Interviewer: What chemical problem does this site on bacterial uroporphyrin-III C-methyltransferase pose?

Designer: It mixes greasy side chains with acidic groups and exposed backbone, across loops, a strand and a helix. A binder has to cover the nonpolar parts without stranding polar groups away from water. All structures and binding effects here are computed, not measured.

Interviewer: The target is: MGTLSLKRAYVPPDPNDGIRLLIDRLWPRGVSRSEAAIDCWMKEIAPSVPLRKWFGHDPARFAEFSERYREELDENPEAVAQLCDMVRQHDVTLVYAARDPHINHARVLAEYLAEHECSPNATT

The starting nanobody is: EVQLVESGGGLVQPGRSLTLSCAASGFTFSNSNMGWYRQAPGKQRELVAAIFRRYTLYADSVKGRFTISRDNAKNSIYLQMNSLRPEDTALYYCAAFDMDSAQEYWGQGTQVTVSS

A model of the two together, with the target as the first chain:
């Protein structure tokens, strides 16, 4: 089982990142395709468009966002299984565009994977 | 026009081998992630093997028996299936994700039947 890390798309790639997996529905603005070194773009694992727009990165909504995003993941077993297979076989870095490193969907996804025994439990 | 054409399926006895091929056209093959999926009757489609630029993935049920490979010069991927079991019986699909267009493509499938 590999390591699971989180990294903003705007931080340069590192050889130790392993599989660099973009988990946003949209390609991050201002990030070069050639320089991003994204190995896999898993759009289907991202929060739905309505949920993302409702959340609007509002810290007051994060608790409810987390619950609703987990429900979406529960209903997407094929994408979750594929991601779980990646983490079990390789080091993986979840790449995301959001500014706040603590209030974002990448953190919720990492916690979800750990809760479903797909990855090591992430420590804060 | 994007095309993924699978071949190499057939009826084989348990313990034998088969090689599946998937020929691709109409997209940037070298900047695409590709894979093999399978679906048995009445079951959900499952990933069998995937190949990225630098990484491969295998389902636990096939690890050690199946090998995915890629030939960029021929725009093709292959699945070498050894030690076949009746449980491997399924329709096998080639799939691609083109990183440039962010589009997913699927082939028509090739049947593999493992039976005495």
């Amino acid at each position: 089982m590999g390591t699971l890390s989180l990294k903003r798309a705007y931080v340069p790639p590192d050889p130790n990142d392993g599989i660099r997996l973009l988990i946003d529905r949209l390609w991050p603005r201002g990030v070069s395709r050639s320089e991003a070194a994204i190995d896999c773009w898993m759009k289907e694992i991202a929060p739905s468009v309505p949920l993302r727009k409702w959340f609007g990165h509002d810290p007051a909504r994060f608790a409810e966002f987390s619950e609703r995003y987990r429900e979406e993941l529960d209903e997407n077993p094929e994408a979750v299984a594929q991601l779980c297979d990646m983490v079990r076989q390789h080091d993986v870095t979840l790449v995301y565009a959001a500014r706040d490193p603590h209030i974002n969907h990448a953190r919720v996804l990492a916690e979800y994977l750990a809760e479903h025994e797909c990855s090591p439990n992430a420590t804060t | 026009e994007v095309q993924l054409v699978e071949s190499g399926g057939g009826l084989v006895q348990p313990g034998r081998s088969l090689t599946l091929s998937c020929a691709a056209s109409g997209f940037t093959f070298s900047n695409s992630n590709m894979g093999w999926y399978r679906q048995a009757p009445g079951k959900q489609r499952e990933l069998v093997a995937a190949i990225f630029r630098r990484y491969t993935l295998y389902a636990d049920s096939v690890k050690g028996r199946f090998t995915i490979s890629r030939d960029n010069a021929k725009n093709s991927i292959y699945l070498q299936m050894n030690s076949l079991r009746p449980e491997d019986t399924a329709l096998y699909y080639c799939a691609a994700f083109d990183m440039d267009s962010a589009q997913e493509y699927w082939g028509q499938g090739t049947q593999v039947t493992v039976s005495s």

Numbering is sequential along each chain, with no antibody scheme. In the binder, Phe52 rests on target Ile19, Cys40 and Met86, Phe97 lies against target Trp41, and Asp100 grazes target Arg33. Are F52Y, F97I and D100G together likely to make it stickier?

Designer: No, it is predicted to be far less sticky. No reliable pose emerges, so contacts cannot say which edit is responsible.

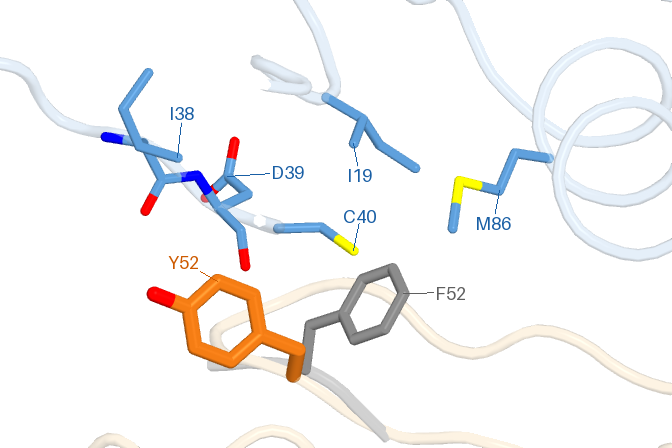
F52Y is overlaid on the earlier pose, with the old side chain gray, the new one orange, and target residues including Ile19, Cys40 and Met86 blue. Each close-up shows one of several predicted models, with close polar atoms joined by dashes; a bond that most other predictions lack is treated as absent in the text.

Interviewer: Binder Tyr55, in CDR2, touches target Gly18, Ile19, Asp39 and His90, and hydrogen-bonds to the Gly18 backbone. If I introduce Y55S, does binding go down?

Designer: Yes, predicted binding drops sharply. The placement is uncertain, but serine is probably too small to cover that surface.

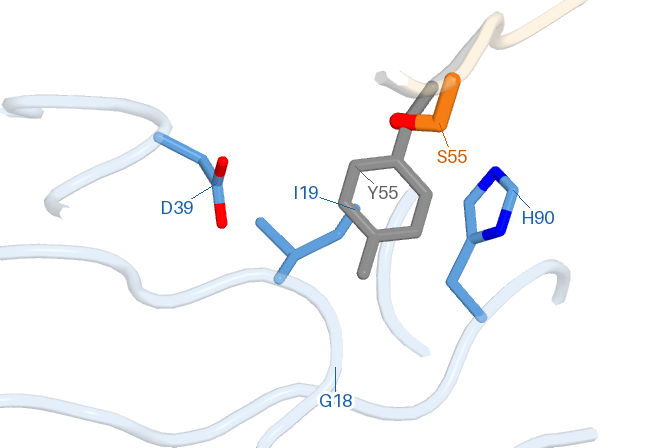
Y55S is overlaid on the earlier pose beside target Gly18, Ile19, Asp39 and His90.

Interviewer: Can Y55F, replacing that same tyrosine, out-bind the running best, still the starting design?

Designer: Yes, it is predicted to, and it becomes the running best. Phe55 gives up the hydrogen bond but stays against target Ile19 and His90, suggesting that the ring matters more than the hydroxyl.

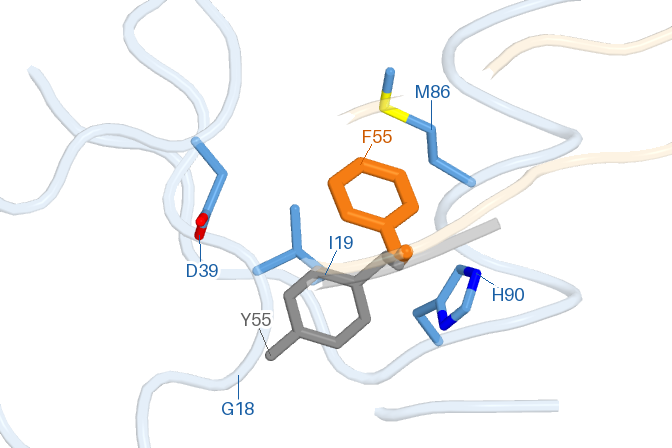
Y55F is shown with target Gly18, Ile19, Asp39 and His90.

Interviewer: Binder Phe52 now touches target Cys40, and the Thr56 backbone bonds to target His90. Met99, in CDR3, contacts target Ile38 and Trp41, its backbone bonding to target Arg33. Are F52M, T56H and M99W likely to make the binder stickier?

Designer: Yes, stickier in the prediction, and all three carry forward. Those contacts persist, Trp99 also reaches target Asp39 and Cys40, and binder Phe55 regains target Gly18 and Asp39. The broad indole may cover the loop better, though no edit is isolated here.

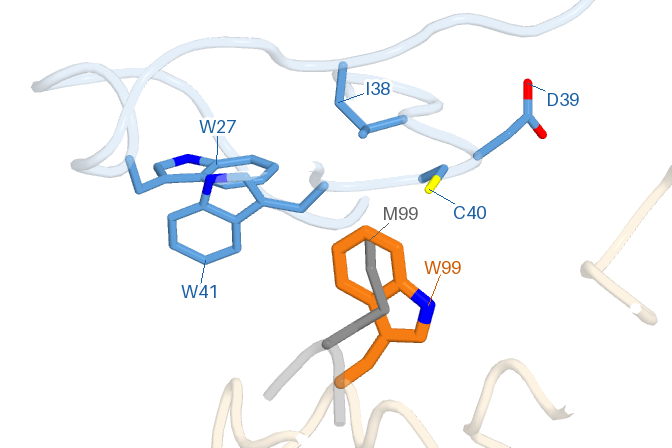
M99W is shown with target Trp27, Ile38, Asp39, Cys40 and Trp41.

Interviewer: So binder Trp99 spans target Ile38 through Trp41. With W99Y, does binding go down?

Designer: Yes, modelled binding falls steeply, with no dependable pose. Tyrosine's smaller, more polar ring presumably cannot stand in for the indole.

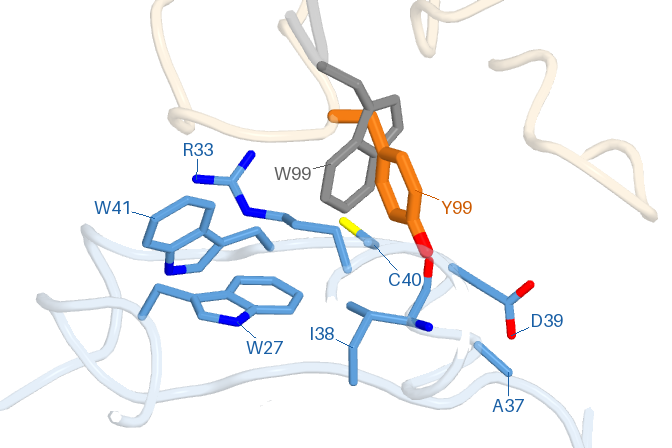
W99Y is overlaid on the earlier pose near target Trp27, Ile38 and Trp41.

Interviewer: Binder Asn33, in CDR1, hydrogen-bonds to the backbone of target Asp39. Can the N33F variant out-bind the running best?

Designer: No, it is predicted to fall far short. Its placement is unresolved, but phenylalanine adds bulk and cannot make that bond, which may explain the loss.

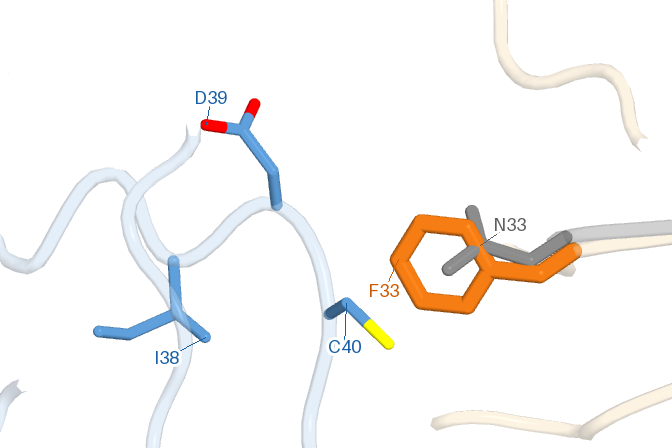
N33F is overlaid on the earlier pose beside target Ile38, Asp39 and Cys40.

Interviewer: Binder Phe55 covers the patch around target Ile19, Leu57 touches target Asp85 and Met86, and the Tyr58 backbone bonds to target Gln89. Are F55L, L57S and Y58L likely to add stickiness?

Designer: No, expect much less. There is no trustworthy pose, though shrinking nonpolar side chains is a plausible cause.

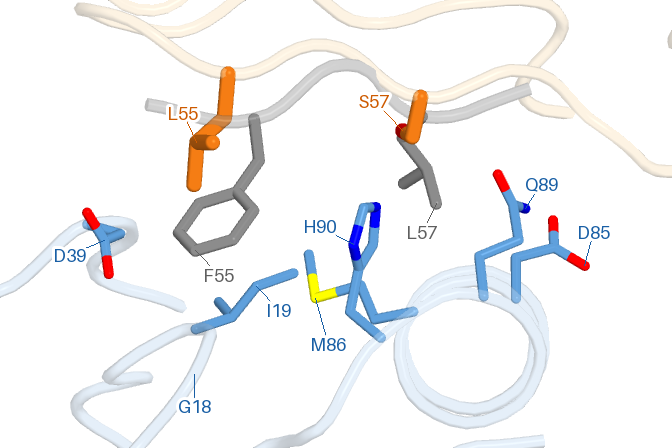
F55L and L57S are overlaid on the earlier pose near target Ile19, Asp85, Met86 and His90.

Interviewer: Binder Ala102 touches target Trp41, and its backbone bonds to target Lys43. If I combine A102D with F55Y and W99E, changing the rings on target Ile19 and Ile38, does binding go down?

Designer: Yes, computed binding drops heavily, and no clear pose forms. New carboxylates might be unwelcome near target Asp39 and Trp41, but the edits cannot be separated.

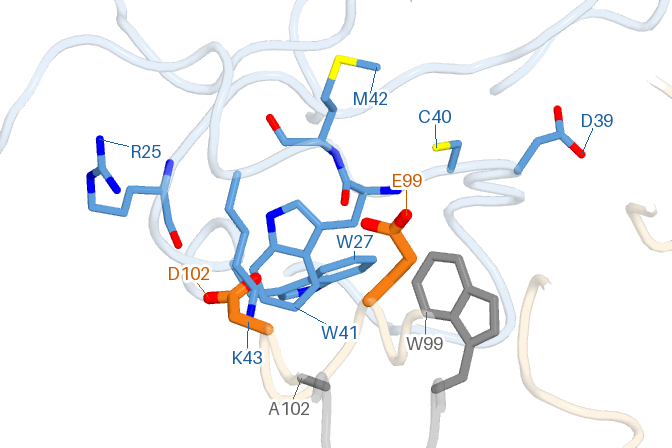
W99E and A102D are overlaid on the earlier pose near target Asp39, Trp41 and Lys43.

Interviewer: Can F55Q alone, replacing the ring against target Ile19 and His90, out-bind the running best?

Designer: No, the prediction puts it far behind, with uncertain contacts. Flexible, polar glutamine seems a poor substitute for a flat aromatic face.

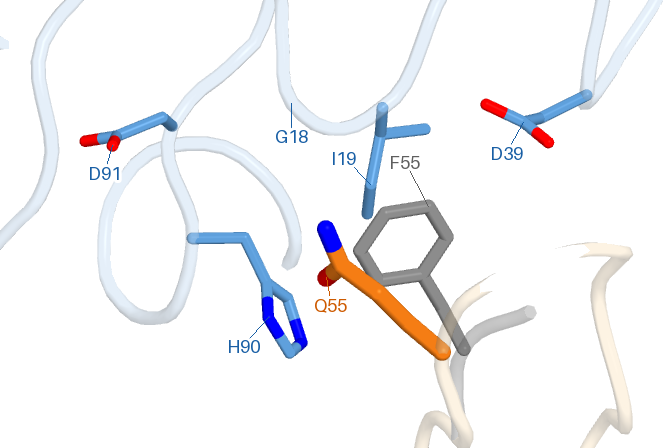
F55Q is shown with target Gly18, Ile19, Asp39 and His90.

Interviewer: Binder Arg54 forms a salt bridge with target Asp39 and bonds to the target Gly18 backbone. Asn33 holds the target Asp39 backbone, and Met52 touches target Cys40. Are N33S, M52I and R54K likely to make the binder stickier?

Designer: No, far less sticky by prediction. The edits look conservative, and without a credible pose the cause stays open.

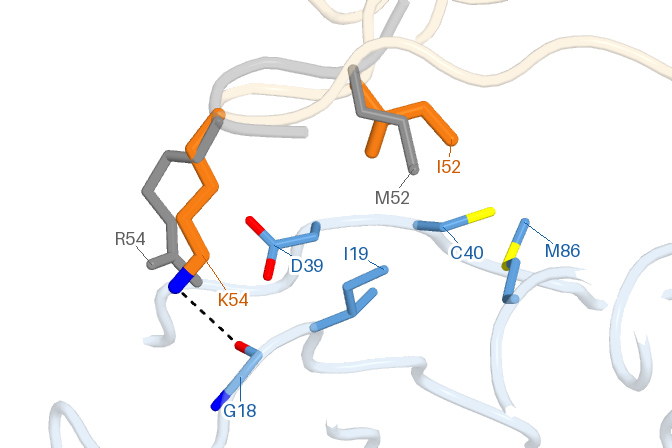
M52I and R54K are shown with target Gly18, Ile19, Asp39 and Cys40.

Interviewer: Binder Met52 meets target Cys40, Arg53 brushes target Ile38, and Phe97 sits on target Trp41. With M52F, R53K and F97W, does binding go down?

Designer: Yes, a large drop is predicted. The binder shifts: Phe52 touches target Cys40 and Met86, Lys53 has no steady partner, and Trp97 moves to target Gln82. Binder Asn33 loses its hydrogen bond. The larger rings may push the interface out of register.

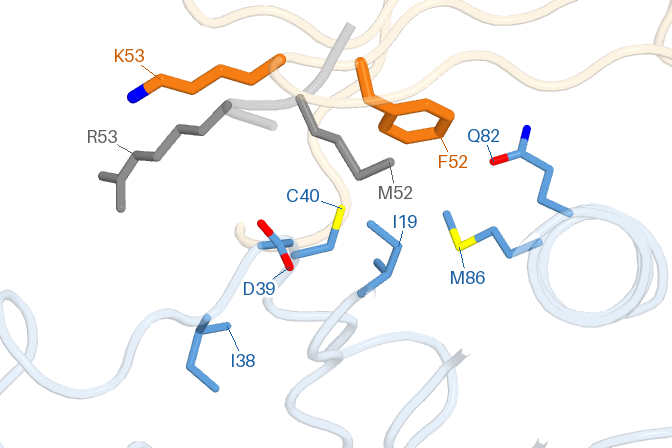
M52F and R53K are shown with target Ile38, Cys40, Gln82 and Met86.

Interviewer: Can A102N, replacing the alanine against target Trp41 and Lys43, out-bind the running best?

Designer: No, it falls well short in the model. Asn102 only skims target Glu44. Binder Asp100 gains a salt bridge to target Arg33, but binder Asn33 and Tyr37 lose their hydrogen bonds. A small side chain probably fits better here.

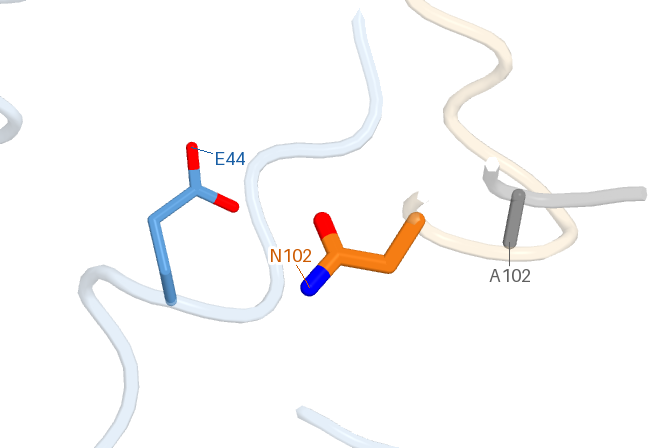
A102N is shown near target Glu44, with the old binder overlaid on the new pose.

Interviewer: Binder Met52 still touches target Cys40. Is M52L likely to make the binder stickier?

Designer: Yes, it is predicted to be stickier and becomes the running best. Leu52 reaches target Ile19 as well as Cys40, and binder Arg53 settles against target Asp39, although Leu57 leaves target Asp85. Leucine may fill this space more snugly than flexible methionine.

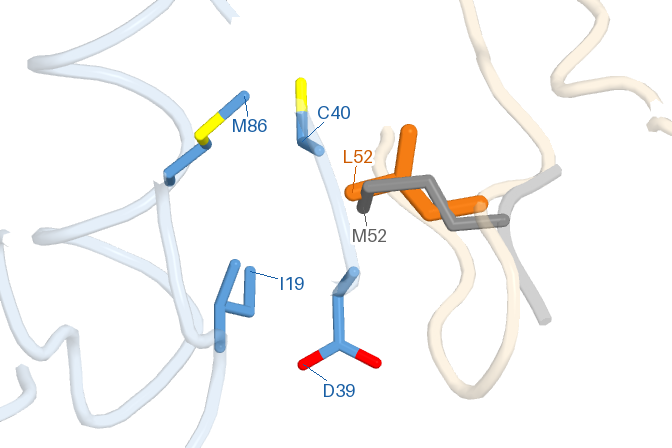
M52L is shown with target Ile19, Asp39, Cys40 and Met86.

Interviewer: Binder Asn33 and Arg53 now bond to the backbone of target Asp39 and Ile38 respectively, and the Tyr58 backbone to target Gln89. With N33Y, R53L and Y58M, does binding go down?

Designer: Yes, predicted binding falls a long way. Met58 keeps its backbone bond, but the binder repositions, with Tyr33 on target Gln82 and Met86 and Leu53 disengaged. Losing the polar hold on the loop is a likely reason.

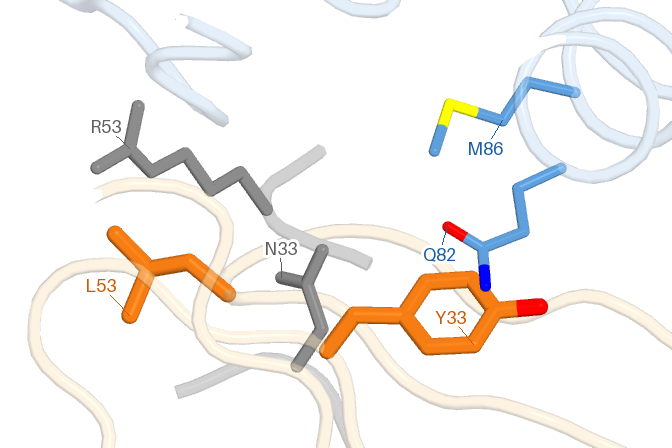
N33Y and R53L are shown with target Gln82 and Met86, the old binder overlaid on the new pose.

Interviewer: Starting from those same hydrogen bonds, can N33K, R53Y and Y58S out-bind the running best?

Designer: No, that variant is computed to be far weaker. It has no convincing pose, though the same hold may be disrupted.

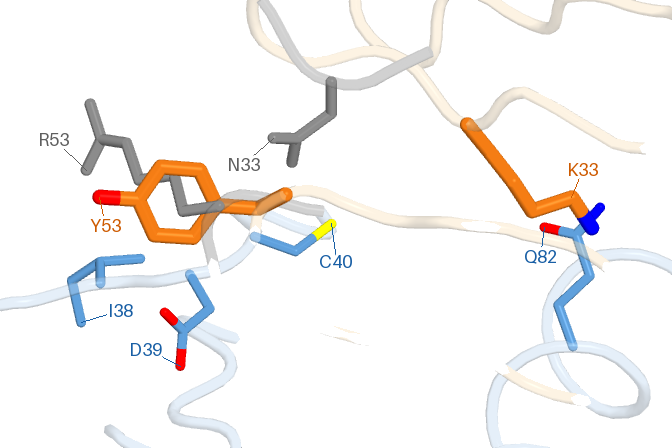
R53Y and N33K are shown with target Ile38, Asp39, Cys40 and Gln82.

Interviewer: Binder Arg54 pairs with target Asp39 and Gly18, the His56 backbone bonds to target His90, and Ala59 has no stable partner. Are R54Q, H56Y and A59R likely to make the binder stickier?

Designer: Yes, the prediction is stickier, and the edits stay. Gln54 lets go of the target, Tyr56 keeps the backbone bond, and Arg59 forms salt bridges with Glu78 and Asp85 on the target helix. That pairing may outweigh the lost bridge, but framework contacts also rearrange, and no single edit can be credited.

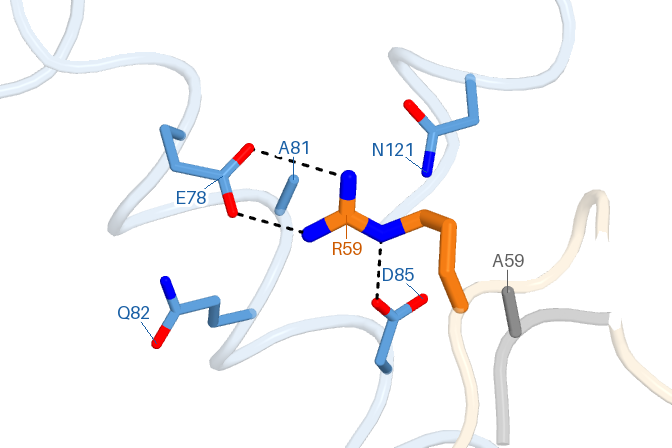
A59R is shown with target Glu78, Ala81, Gln82 and Asp85.

Interviewer: Which design is best overall?

Designer: That last variant, predicted to bind far better than the start. It carries F52L, R54Q, Y55F, T56Y, A59R and M99W: EVQLVESGGGLVQPGRSLTLSCAASGFTFSNSNMGWYRQAPGKQRELVAAILRQFYLYRDSVKGRFTISRDNAKNSIYLQMNSLRPEDTALYYCAAFDWDSAQEYWGQGTQVTVSS

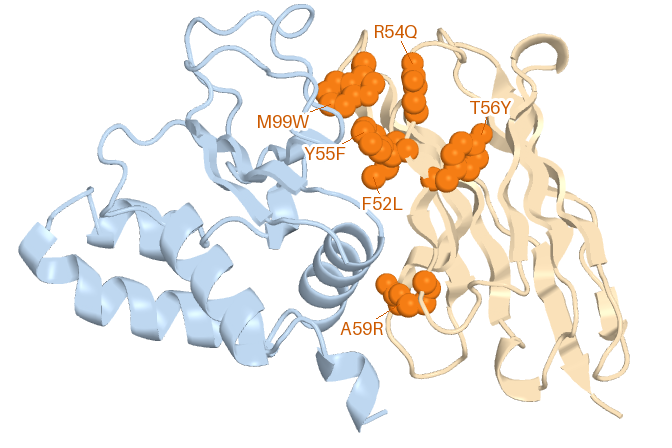
The final complex has the target in pale blue, the binder in pale orange, and side chains differing from the start as orange spheres.

Interviewer: What does this target want from a binder?

Designer: The predictions favor phenylalanine at binder position 55 against target Ile19 and His90, tryptophan at 99 across the target loop around Ile38, and leucine at 52 by target Cys40. Binder Asn33 and Arg53 hydrogen-bond to that loop's backbone, while positions 56 and 58 bond through their own backbones. At the target helix, the favored design offers nonpolar Leu57 and positive Arg59, though neither is tested alone. The predictions argue against small or polar replacements for the ring at 55, a smaller ring at 99, bulk at 33, and a larger polar side chain at 102.